An antibody Fv against a HicB family antitoxin

The surface covered by this binder combines acidic loops, a patch of exposed strands, the side of a helix and a partly hydrophobic loop near the C terminus. It belongs to a type II toxin-antitoxin system HicB family antitoxin from Bacillales. Every structure and binding outcome here was computed, and none was measured.

Target: MKDRYIFAAIFDYGDDGISVNFPDLPGAFSCGENDEEAFRMAKECLALHLYGMEQDGEDIPEPIRALDLRLDANESAVLIDVWMPPFRDYMAEKAVKKTLTTQFLSCRSNLHQSETGLILLTS

Starting Fv: VH: QVQLVQSGAEVKKPGASVKVSCKASGYISKNAFFSWVRQAPGQGIEWMGWIRLNNGDTNYAQKVQGRVTMTTDRSTSTAYMDLRSLRSDDTAVYYCARDRLLALGFGRFALSLSVWGQGTTVTVSS VL: DVVMTQSPLSLPVTLGQPASISCRSSQSFDDEYAGNSLNWFQQRPGQSPRRLIYKASTRDSGVPDRFSGSGSGTDFTLKISRVEAEDVGFYYCMQSLQMPATFGGGTKVEIK

Predicted starting complex, target first:
């Protein structure tokens, strides 16, 4: 289990915002109204997605080089890094129980069918 | 900038099906969502479901589950909604709406229905 | 499903005067990460709905600054600081924090 990951994200610039996906991590997606929000939300999405993969015992793939990405018009490659230990600690300490429902739209999808999102415990 | 143009009005009998199209002009992100909503005469607005353009994933409202099929054609930037086994209470104006999702934080997103089509009147009468 | 309750159902106003529309949800939006998933739509007579406000208080592009949204938790408000003739129509709030997305029953704004 590694503590630092760097993955390339594709930022797709639309007329009213930015859509974000991770080519190496199918089902990991995010968005933002501008670069600042899109970058911040992409980091959070990456951390959440990787945390879910760790909890499910999934192998985390080696990231593709940003240079090797095929980009459509209006797309840019952005390297996103995450430092996992504070995030793992937050998840453990914030034992916040929430009712997770299939009614959420989530950046983590197409992983093992036993999981539909994060399980948060409310103390 | 983006405009959504829907197919024309339809008159149907109970038990029939209707398929409404929604064509986008201009650039549409492959990560876009299309929602379908309807508004019965003199009534409020009811969300029917969404479809994700890039992979065809769908989520249907419980009230129409089993009777609705939503599809997309990426090559023409067109979304479709097929509603079967029509009843008189399906009489409504049907709207498509494109969504750039709103990030809520913690990997969660919300629909905001940023761009709407002009609507398609579907009348179901015996 | 989250129930959205609007009041008033009908709002006759005098031109140039303020208008205020309330929207209450059956569930709170005060979660640290949920943000404000509350949206406001305008539907002028004979037209499709148009998004006015998203994230409870952010005006959409091209929306006049006489429109403002506010609120948190379960209580949200759309205000029109000075009603103009073109503001006639129906106004709807919508939440999409929990699917299915649900709309308020609407408020008819008309000039008296």
């Amino acid at each position: 289990m590694k503590d630092r990951y760097i993955f390339a994200a594709i930022f797709d610039y639309g007329d009213d915002g930015i859509s974000v996906n991770f080519p190496d991590l199918p089902g990991a997606f995010s968005c933002g109204e501008n670069d600042e929000e899109a970058f911040r939300m992409a980091k959070e999405c990456l951390a959440l997605h990787l945390y879910g993969m760790e909890q499910d015992g999934e192998d985390i793939p080696e990231p593709i080089r940003a240079l090797d990405l095929r980009l459509d018009a209006n797309e840019s490659a952005v390297l996103i890094d995450v430092w996992m230990p504070p995030f793992r600690d937050y998840m453990a300490e914030k034992a916040v129980k929430k009712t997770l429902t299939t009614q959420f739209l989530s950046c983590r999808s197409n992983l093992h069918q036993s999981e539909t999102g994060l399980i948060l415990l409310t103390s | 900038q983006v405009q959504l143009v829907q197919s024309g009005a339809e008159v149907k009998k109970p038990g029939a099906s209707v398929k409404v199209s929604c064509k986008a002009s201009g650039y549409i992100s492959k990560n876009a969502f299309f929602s379908w909503v309807r508004q019965a005469p003199g009534q409020g607005i009811e969300w029917m479901g969404w479809i994700r353009l890039n992979n065809g994933d769908t989520n249907y409202a419980q009230k129409v589950q089993g009777r609705v099929t939503m599809t997309t054609d990426r090559s023409t930037s067109t979304a479709y909604m097929d509603l079967r086994s029509l009843r008189s209470d399906d009489t409504a104006v049907y709207y498509c709406a494109r969504d750039r999702l709103l990030a809520l934080g913690f990997g969660r997103f919300a629909l905001s229905l940023s761009v709407w089509g002009q609507g398609t009147t579907v009348t179901v009468s015996s | 499903d989250v129930v959205m309750t609007q009041s008033p159902l009908s709002l006759p106003v005098t031109l140039g005067q303020p208008a205020s529309i309330s929207c209450r949800s059956s569930q709170s939006f005060d979660d640290e990460y949920a943000g404000n998933s509350l949206n406001w739509f305008q539907q002028r007579p004979g037209q499709s709905p148009r998004r006015l406000i998203y994230k409870a208080s952010t005006r959409d592009s091209g929306v006049p600054d006489r429109f403002s949204g506010s609120g948190s938790g379960t209580d949200f408000t759309l205000k029109i600081s000075r009603v103009e003739a073109e503001d006639v129509g129906f106004y709807y709030c919508m939440q999409s924090l929990q699917m299915p997305a649900t709309f308020g029953g609407g408020t008819k704004v008309e000039i008296k």

Binder residues carry H: or L: for the heavy or light chain, numbered sequentially along each, and target residues have no prefix. In the starting model, CDR-H1 met Asp12, Ser19, Asp72 and Glu75, while CDR-H3 ran from Asp15 and Asp16 across Phe29 to the loop around Leu105. The light chain reached Glu33, Glu37, Tyr90, Lys94 and Gln103. Each variant was compared with its parent, the best design up to that point.

The first swap, L:Y33D, replaced a CDR-L1 tyrosine that hydrogen-bonded to Tyr90. Predicted binding was preserved in the mutant. The aspartate kept that bond and added a salt bridge to Lys94, but exposed ion pairs often barely repay the cost of shedding water. The parent stayed.

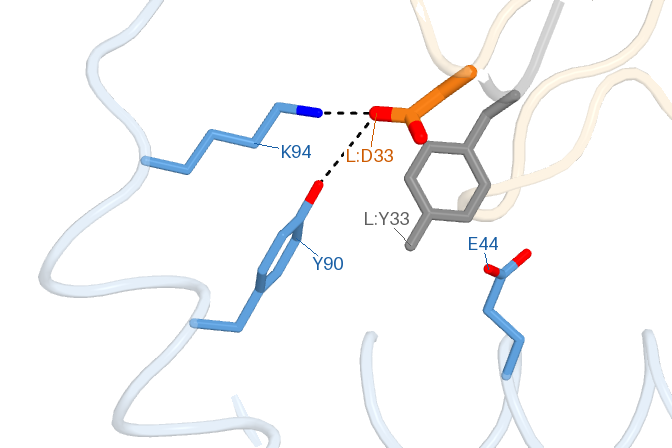
L:Y33D near Glu44, Tyr90 and Lys94, with the old side chain gray, the new one orange and target residues blue. The close-ups each come from a single predicted structure, whose polar contacts are dashed; some don't hold up in repeat predictions, and the text doesn't count them.

H:S114L came with L:D31V. The CDR-H3 serine had hydrogen-bonded to Asp16, while the aspartate had no steady target contact. Following these swaps, the modelled complex showed impaired binding, and both were dropped. The pose shifted, the leucine rested against Asp16, and the valine found no partner. A hydrocarbon is a poor replacement for a hydroxyl beside a carboxylate, though either swap could have contributed.

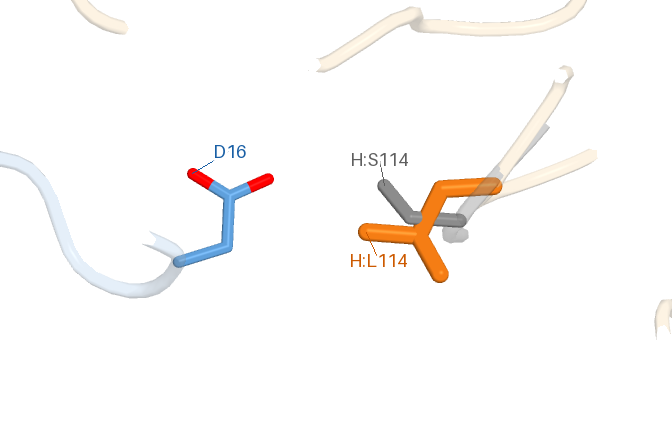
H:S114L beside Asp16.

H:R52A and L:K55R changed a CDR-H2 arginine lying against Phe29 and a CDR-L2 lysine paired with Glu33 and Glu37. The computed stability of the complex was essentially unchanged, so the parent remained. The alanine lost touch with the target, while L:Arg55 kept both salt bridges. The heavy-chain contact therefore looked dispensable, and either basic residue seemed to suit the glutamates.

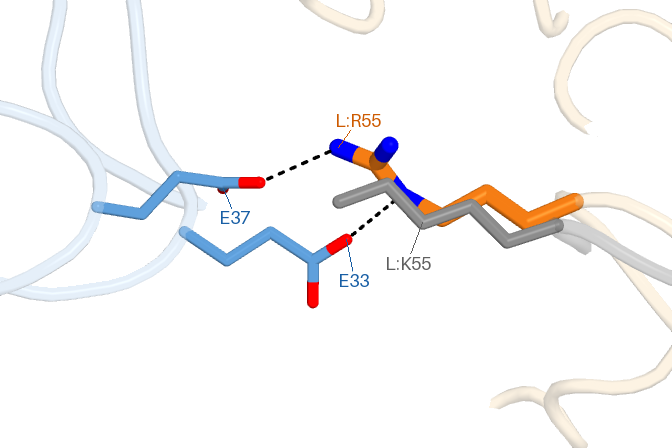
L:K55R with Glu33 and Glu37.

Next came H:R100Q with L:A101I. The CDR-H3 arginine had touched Asp16 and Gly17, binding Asp16 through both a salt bridge and a hydrogen bond to its backbone. The CDR-L3 alanine had no steady contact. With these swaps, the complex was predicted to be more stable, and this became the parent.

The glutamine kept the backbone bond, and the isoleucine stayed off the target. In a shifted pose, H:Asn31 bonded to Ser19, H:Leu101 met Cys31 and L:Tyr33 bonded to Arg40, while H:Phe109 left Ser30 and Cys31 and L:Lys55 left Glu37. The gain may have come from this reseating, but neither swap can be credited alone.

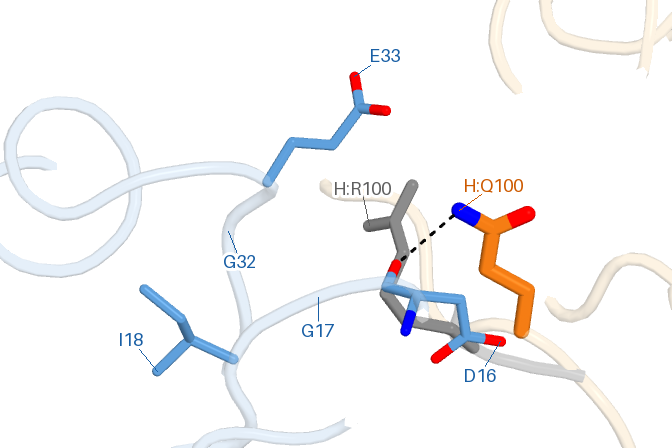
H:R100Q near Asp16, Gly17 and Glu33.

H:N31H and H:F109L altered the CDR-H1 asparagine bonded to Ser19 and the CDR-H3 phenylalanine lying on Phe29, Leu105 and Ser106. Computed binding was about the same, and neither was adopted. The pose moved, with the histidine spreading over Asp12, Ser19, Asn21 and Phe29 and bonding to Asn21. The leucine retained the phenylalanine's partners and its backbone bond to Leu105, suggesting that an aliphatic side chain could also serve this hydrophobic patch.

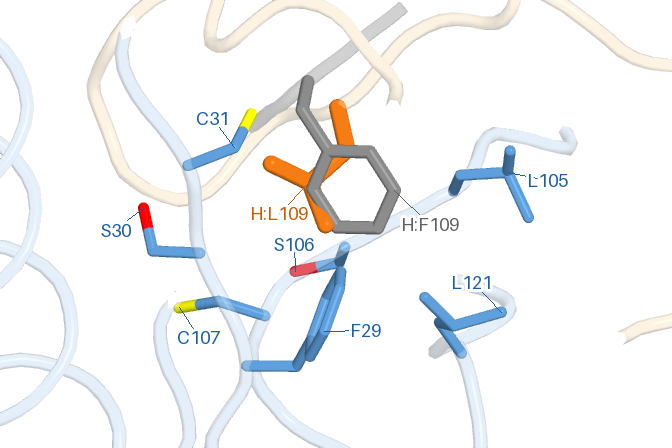
H:F109L among Phe29, Leu105 and Ser106.

H:Y27H was paired with L:K55Y. The CDR-H1 tyrosine had bonded to Asp12 and lain against Gly14 and Asn74, and the lysine had paired with Glu33. This variant was a weaker predicted binder than the parent and was set aside. The histidine kept the tyrosine's partners and added backbone bonds with Asp15, but L:Tyr55 only grazed the glutamates. As the pose shifted, H:Arg98 also lost its salt bridge to Asp15. Losing these charge pairs is a plausible cause.

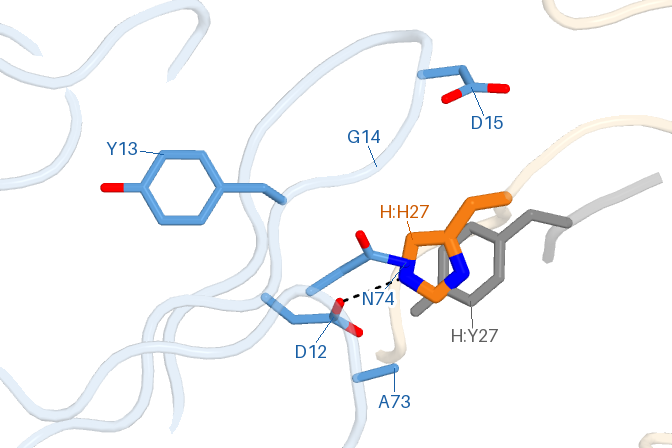
H:Y27H near Asp12, Gly14, Asp15 and Asn74.

H:Y27L and H:F109Y revisited the tyrosine bonded to Asp12 and the phenylalanine on Phe29, Leu105 and Ser106. The mutant's predicted binding was diminished, and the parent stood. The leucine lay along Tyr13 to Asp15, with no bond to Asp12. H:Tyr109 bonded to Ser30 and the Phe29 backbone, but its ring no longer rested on Phe29 or Leu105. The shifted pose again separated H:Arg98 from Asp15, so the new bonds may not have covered the losses.

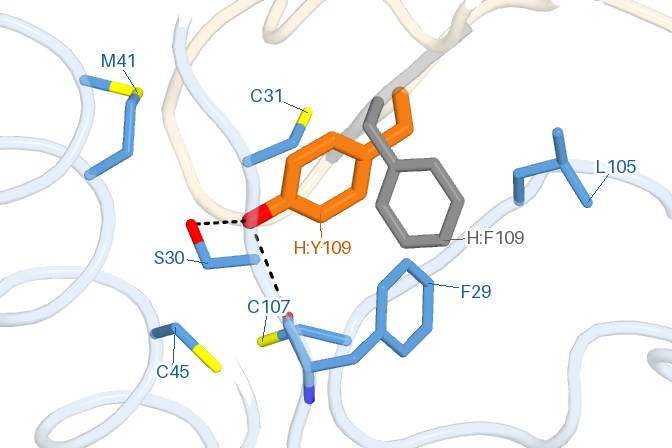
H:F109Y among Phe29, Ser30, Cys31, Leu105 and Cys107.

H:N31T and H:L111P replaced the asparagine on Ser19 and a CDR-H3 leucine touching Leu105. The complex then showed impaired binding in the prediction, and both swaps were discarded. The threonine still bonded to Ser19, whereas the proline met Phe104 instead of Leu105. The pose changed, taking H:Arg98 from Asp15 and H:Leu101 from Cys31. Proline restricts the backbone and may have reshaped the loop, although it was not tested alone.

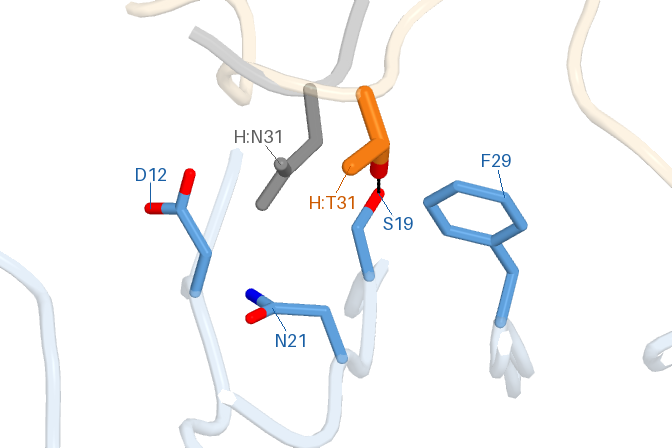
H:N31T near Asp12, Ser19, Asn21 and Phe29.

H:S29D and H:R108T changed a CDR-H1 serine bonded to Asp12 and a CDR-H3 arginine resting on Phe104. Together they were predicted to destabilize the complex and were not kept. The threonine still reached Phe104. The aspartate bonded to Ser19 but sat against Asp12 and close to Asp16, and in the altered pose H:Arg98 lost Asp15 and H:Gln100 lost its bond to Asp16. Repulsion from this acidic patch seems a likely contributor.

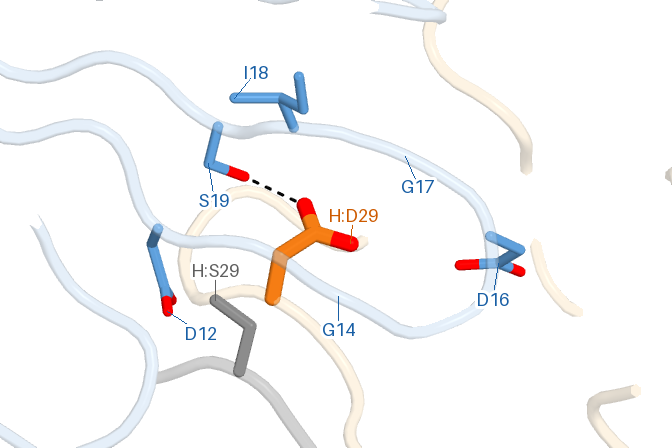
H:S29D near Asp12, Asp16 and Ser19.

L:Y33D returned on the current parent, where the tyrosine bonded to Arg40 and touched Met41. The modelled complex was about equally stable, so the parent was retained. The aspartate only brushed Tyr90 and Lys98, while L:Asp31 gained a salt bridge to Lys98. CDR-L1 appeared able to trade partners at little cost.

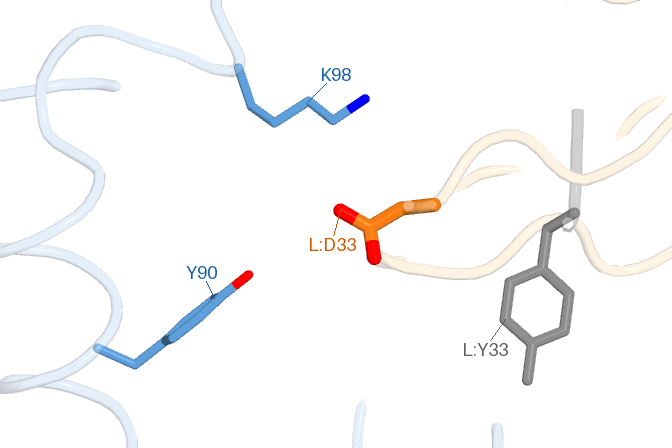
L:Y33D near Tyr90 and Lys98, with the old binder laid onto the new pose.

L:Y54R replaced a framework tyrosine that by now made only glancing contact with Glu33. Tighter binding was computed, and this variant became the parent. The arginine formed a salt bridge with Glu33, a partner it shared with L:Lys55. H:Ser114 also bonded to Asp16 and L:Met99 settled against Gln103, while L:Tyr33 left Arg40 and Met41. This single swap earns the credit, probably because a long, positive side chain suited a glutamate that the ring had hardly engaged.

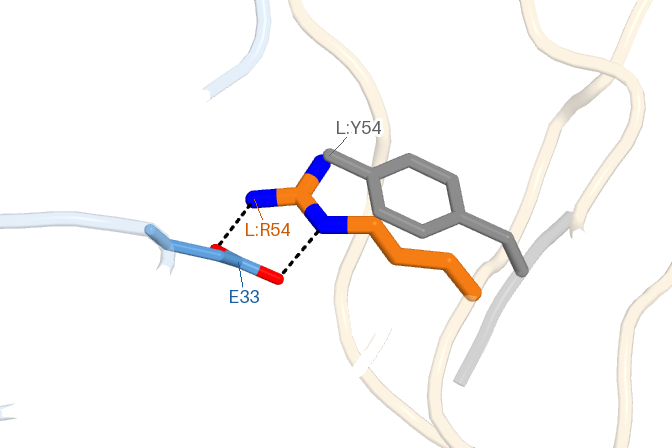
L:Y54R with Glu33.

H:N54S changed a CDR-H2 asparagine with no steady target contact. The variant was predicted to bind about as effectively as the parent and was not taken forward. The serine found no partner either, and H:Phe33 slipped off Phe29 without evident cost. The position probably lay too far out to matter.

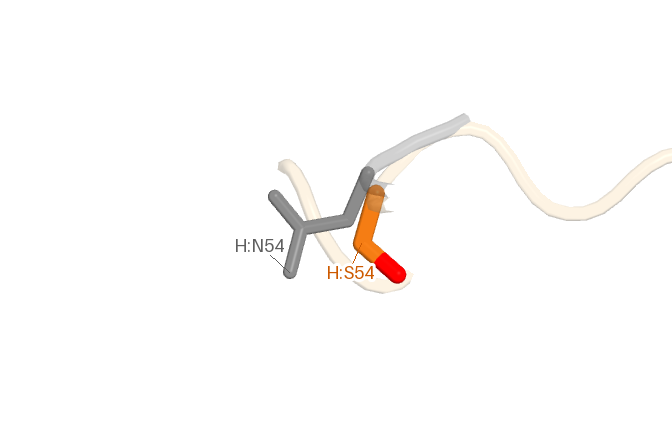
H:N54S, with no target residue close enough to draw.

H:G107L put a side chain on a CDR-H3 glycine whose backbone bonded to Glu44 and Cys107. Predicted binding was diminished in this mutant, and the glycine stayed. The leucine reached Cys45 and Leu48, but both backbone bonds disappeared. The pose shifted, and H:Phe109 lost its packing and backbone bond with Leu105. Glycine apparently let the main chain approach closely, an advantage that new hydrophobic contact could not replace.

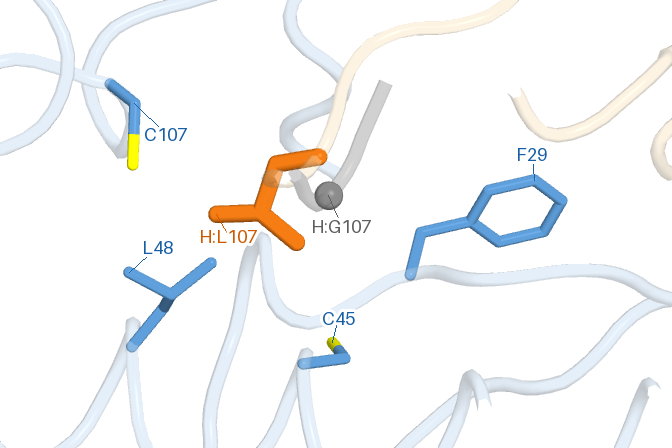
H:G107L among Phe29, Cys45, Leu48 and Cys107.

H:Q100S shortened the glutamine that touched Asp16 and bonded to its backbone. Following the swap, the modelled complex showed essentially unchanged binding, and the glutamine was retained. The serine scarcely reached Asp16. The glutamine's bond thus seemed to contribute little, which also argues against it as the source of the earlier gain.

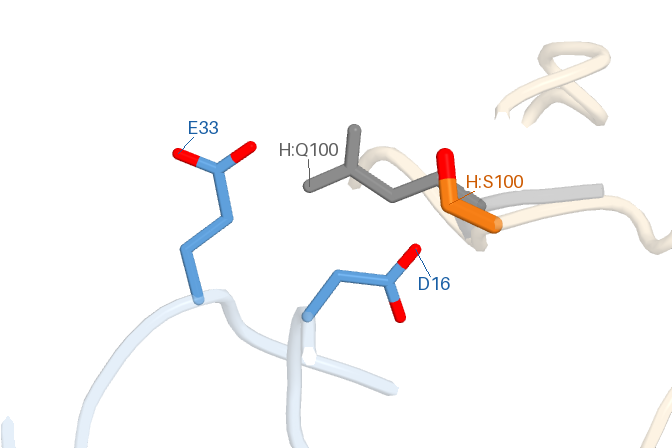
H:Q100S near Asp16 and Glu33.

H:N54S and L:Y33D were then combined, on a parent where neither old residue held a steady contact. The pair left the predicted stability about where it was and was not adopted. Neither replacement engaged the target. H:Ala103 gained Cys31 and L:Lys55 regained Glu37, while H:Phe33 left Phe29 and L:Met99 lost its packing on Gln103, changes that may have balanced out.

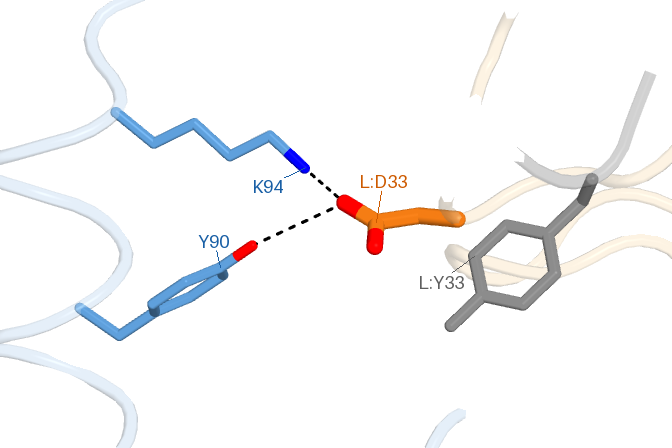
L:Y33D near Tyr90 and Lys94, with the old binder laid onto the new pose.

H:L53R in CDR-H2 and L:S37A in CDR-L1 also replaced residues without steady contacts. The complex was predicted to be about as stable as before, so the parent held. Neither new side chain found a partner, although H:Arg52 met Phe29, H:Gln100 bonded to Glu33 and L:Tyr33 bonded to Arg40. Added positive charge apparently offered little without an acid to pair with.

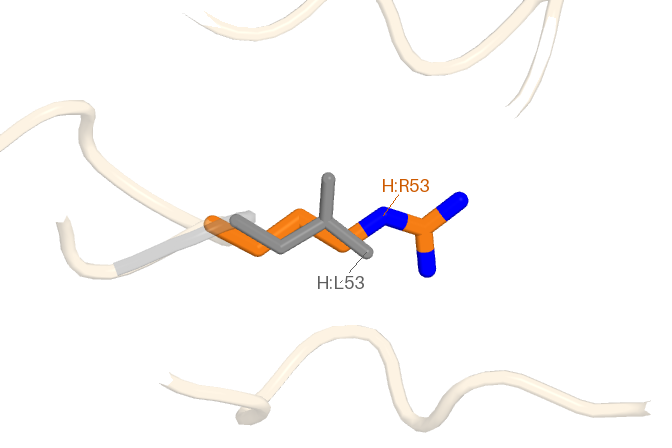
H:L53R, with no target residue close enough to draw.

The best design overall carried H:R100Q, L:A101I and L:Y54R. Its predicted binding was far better than that of the starting Fv, and its interface was modelled with confidence.

Final Fv: VH: QVQLVQSGAEVKKPGASVKVSCKASGYISKNAFFSWVRQAPGQGIEWMGWIRLNNGDTNYAQKVQGRVTMTTDRSTSTAYMDLRSLRSDDTAVYYCARDQLLALGFGRFALSLSVWGQGTTVTVSS VL: DVVMTQSPLSLPVTLGQPASISCRSSQSFDDEYAGNSLNWFQQRPGQSPRRLIRKASTRDSGVPDRFSGSGSGTDFTLKISRVEAEDVGFYYCMQSLQMPITFGGGTKVEIK

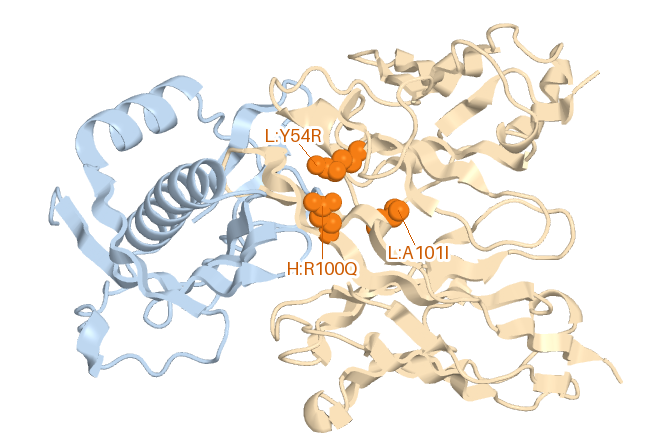
The final complex, with the target pale blue, the binder pale orange and side chains that differ from the start as orange spheres.

On this target, the predictions favor basic side chains placed directly against acids: L:Arg54 and L:Lys55 at Glu33, H:Arg98 at Asp15 and Asp16, and H:Lys30 at Asp72 and Glu75. Position H:100 did not need a charge. Neutral hydrogen-bond donors suited H:Tyr27 and H:Ser29 at Asp12, H:Asn31 at Ser19 and H:Ser114 at Asp16. The patch formed by Phe29, Cys31 and Leu105 took hydrophobic side chains at H:Leu101, H:Phe109 and H:Leu111, with leucine also tolerated at H:109. Glycine was favored at H:107, where the backbone bonded to Glu44 and Cys107.

The predictions argue most directly against bulk at that glycine. With less certainty, since the swaps came in pairs, they disfavor an acid at H:29, proline at H:111, leucine at H:114, tyrosine at H:109 or L:55, and replacing H:Tyr27. Poses that parted H:Arg98 from Asp15 repeatedly fared worse, whereas the swaps tried at L:33 and in CDR-H2 made little predicted difference.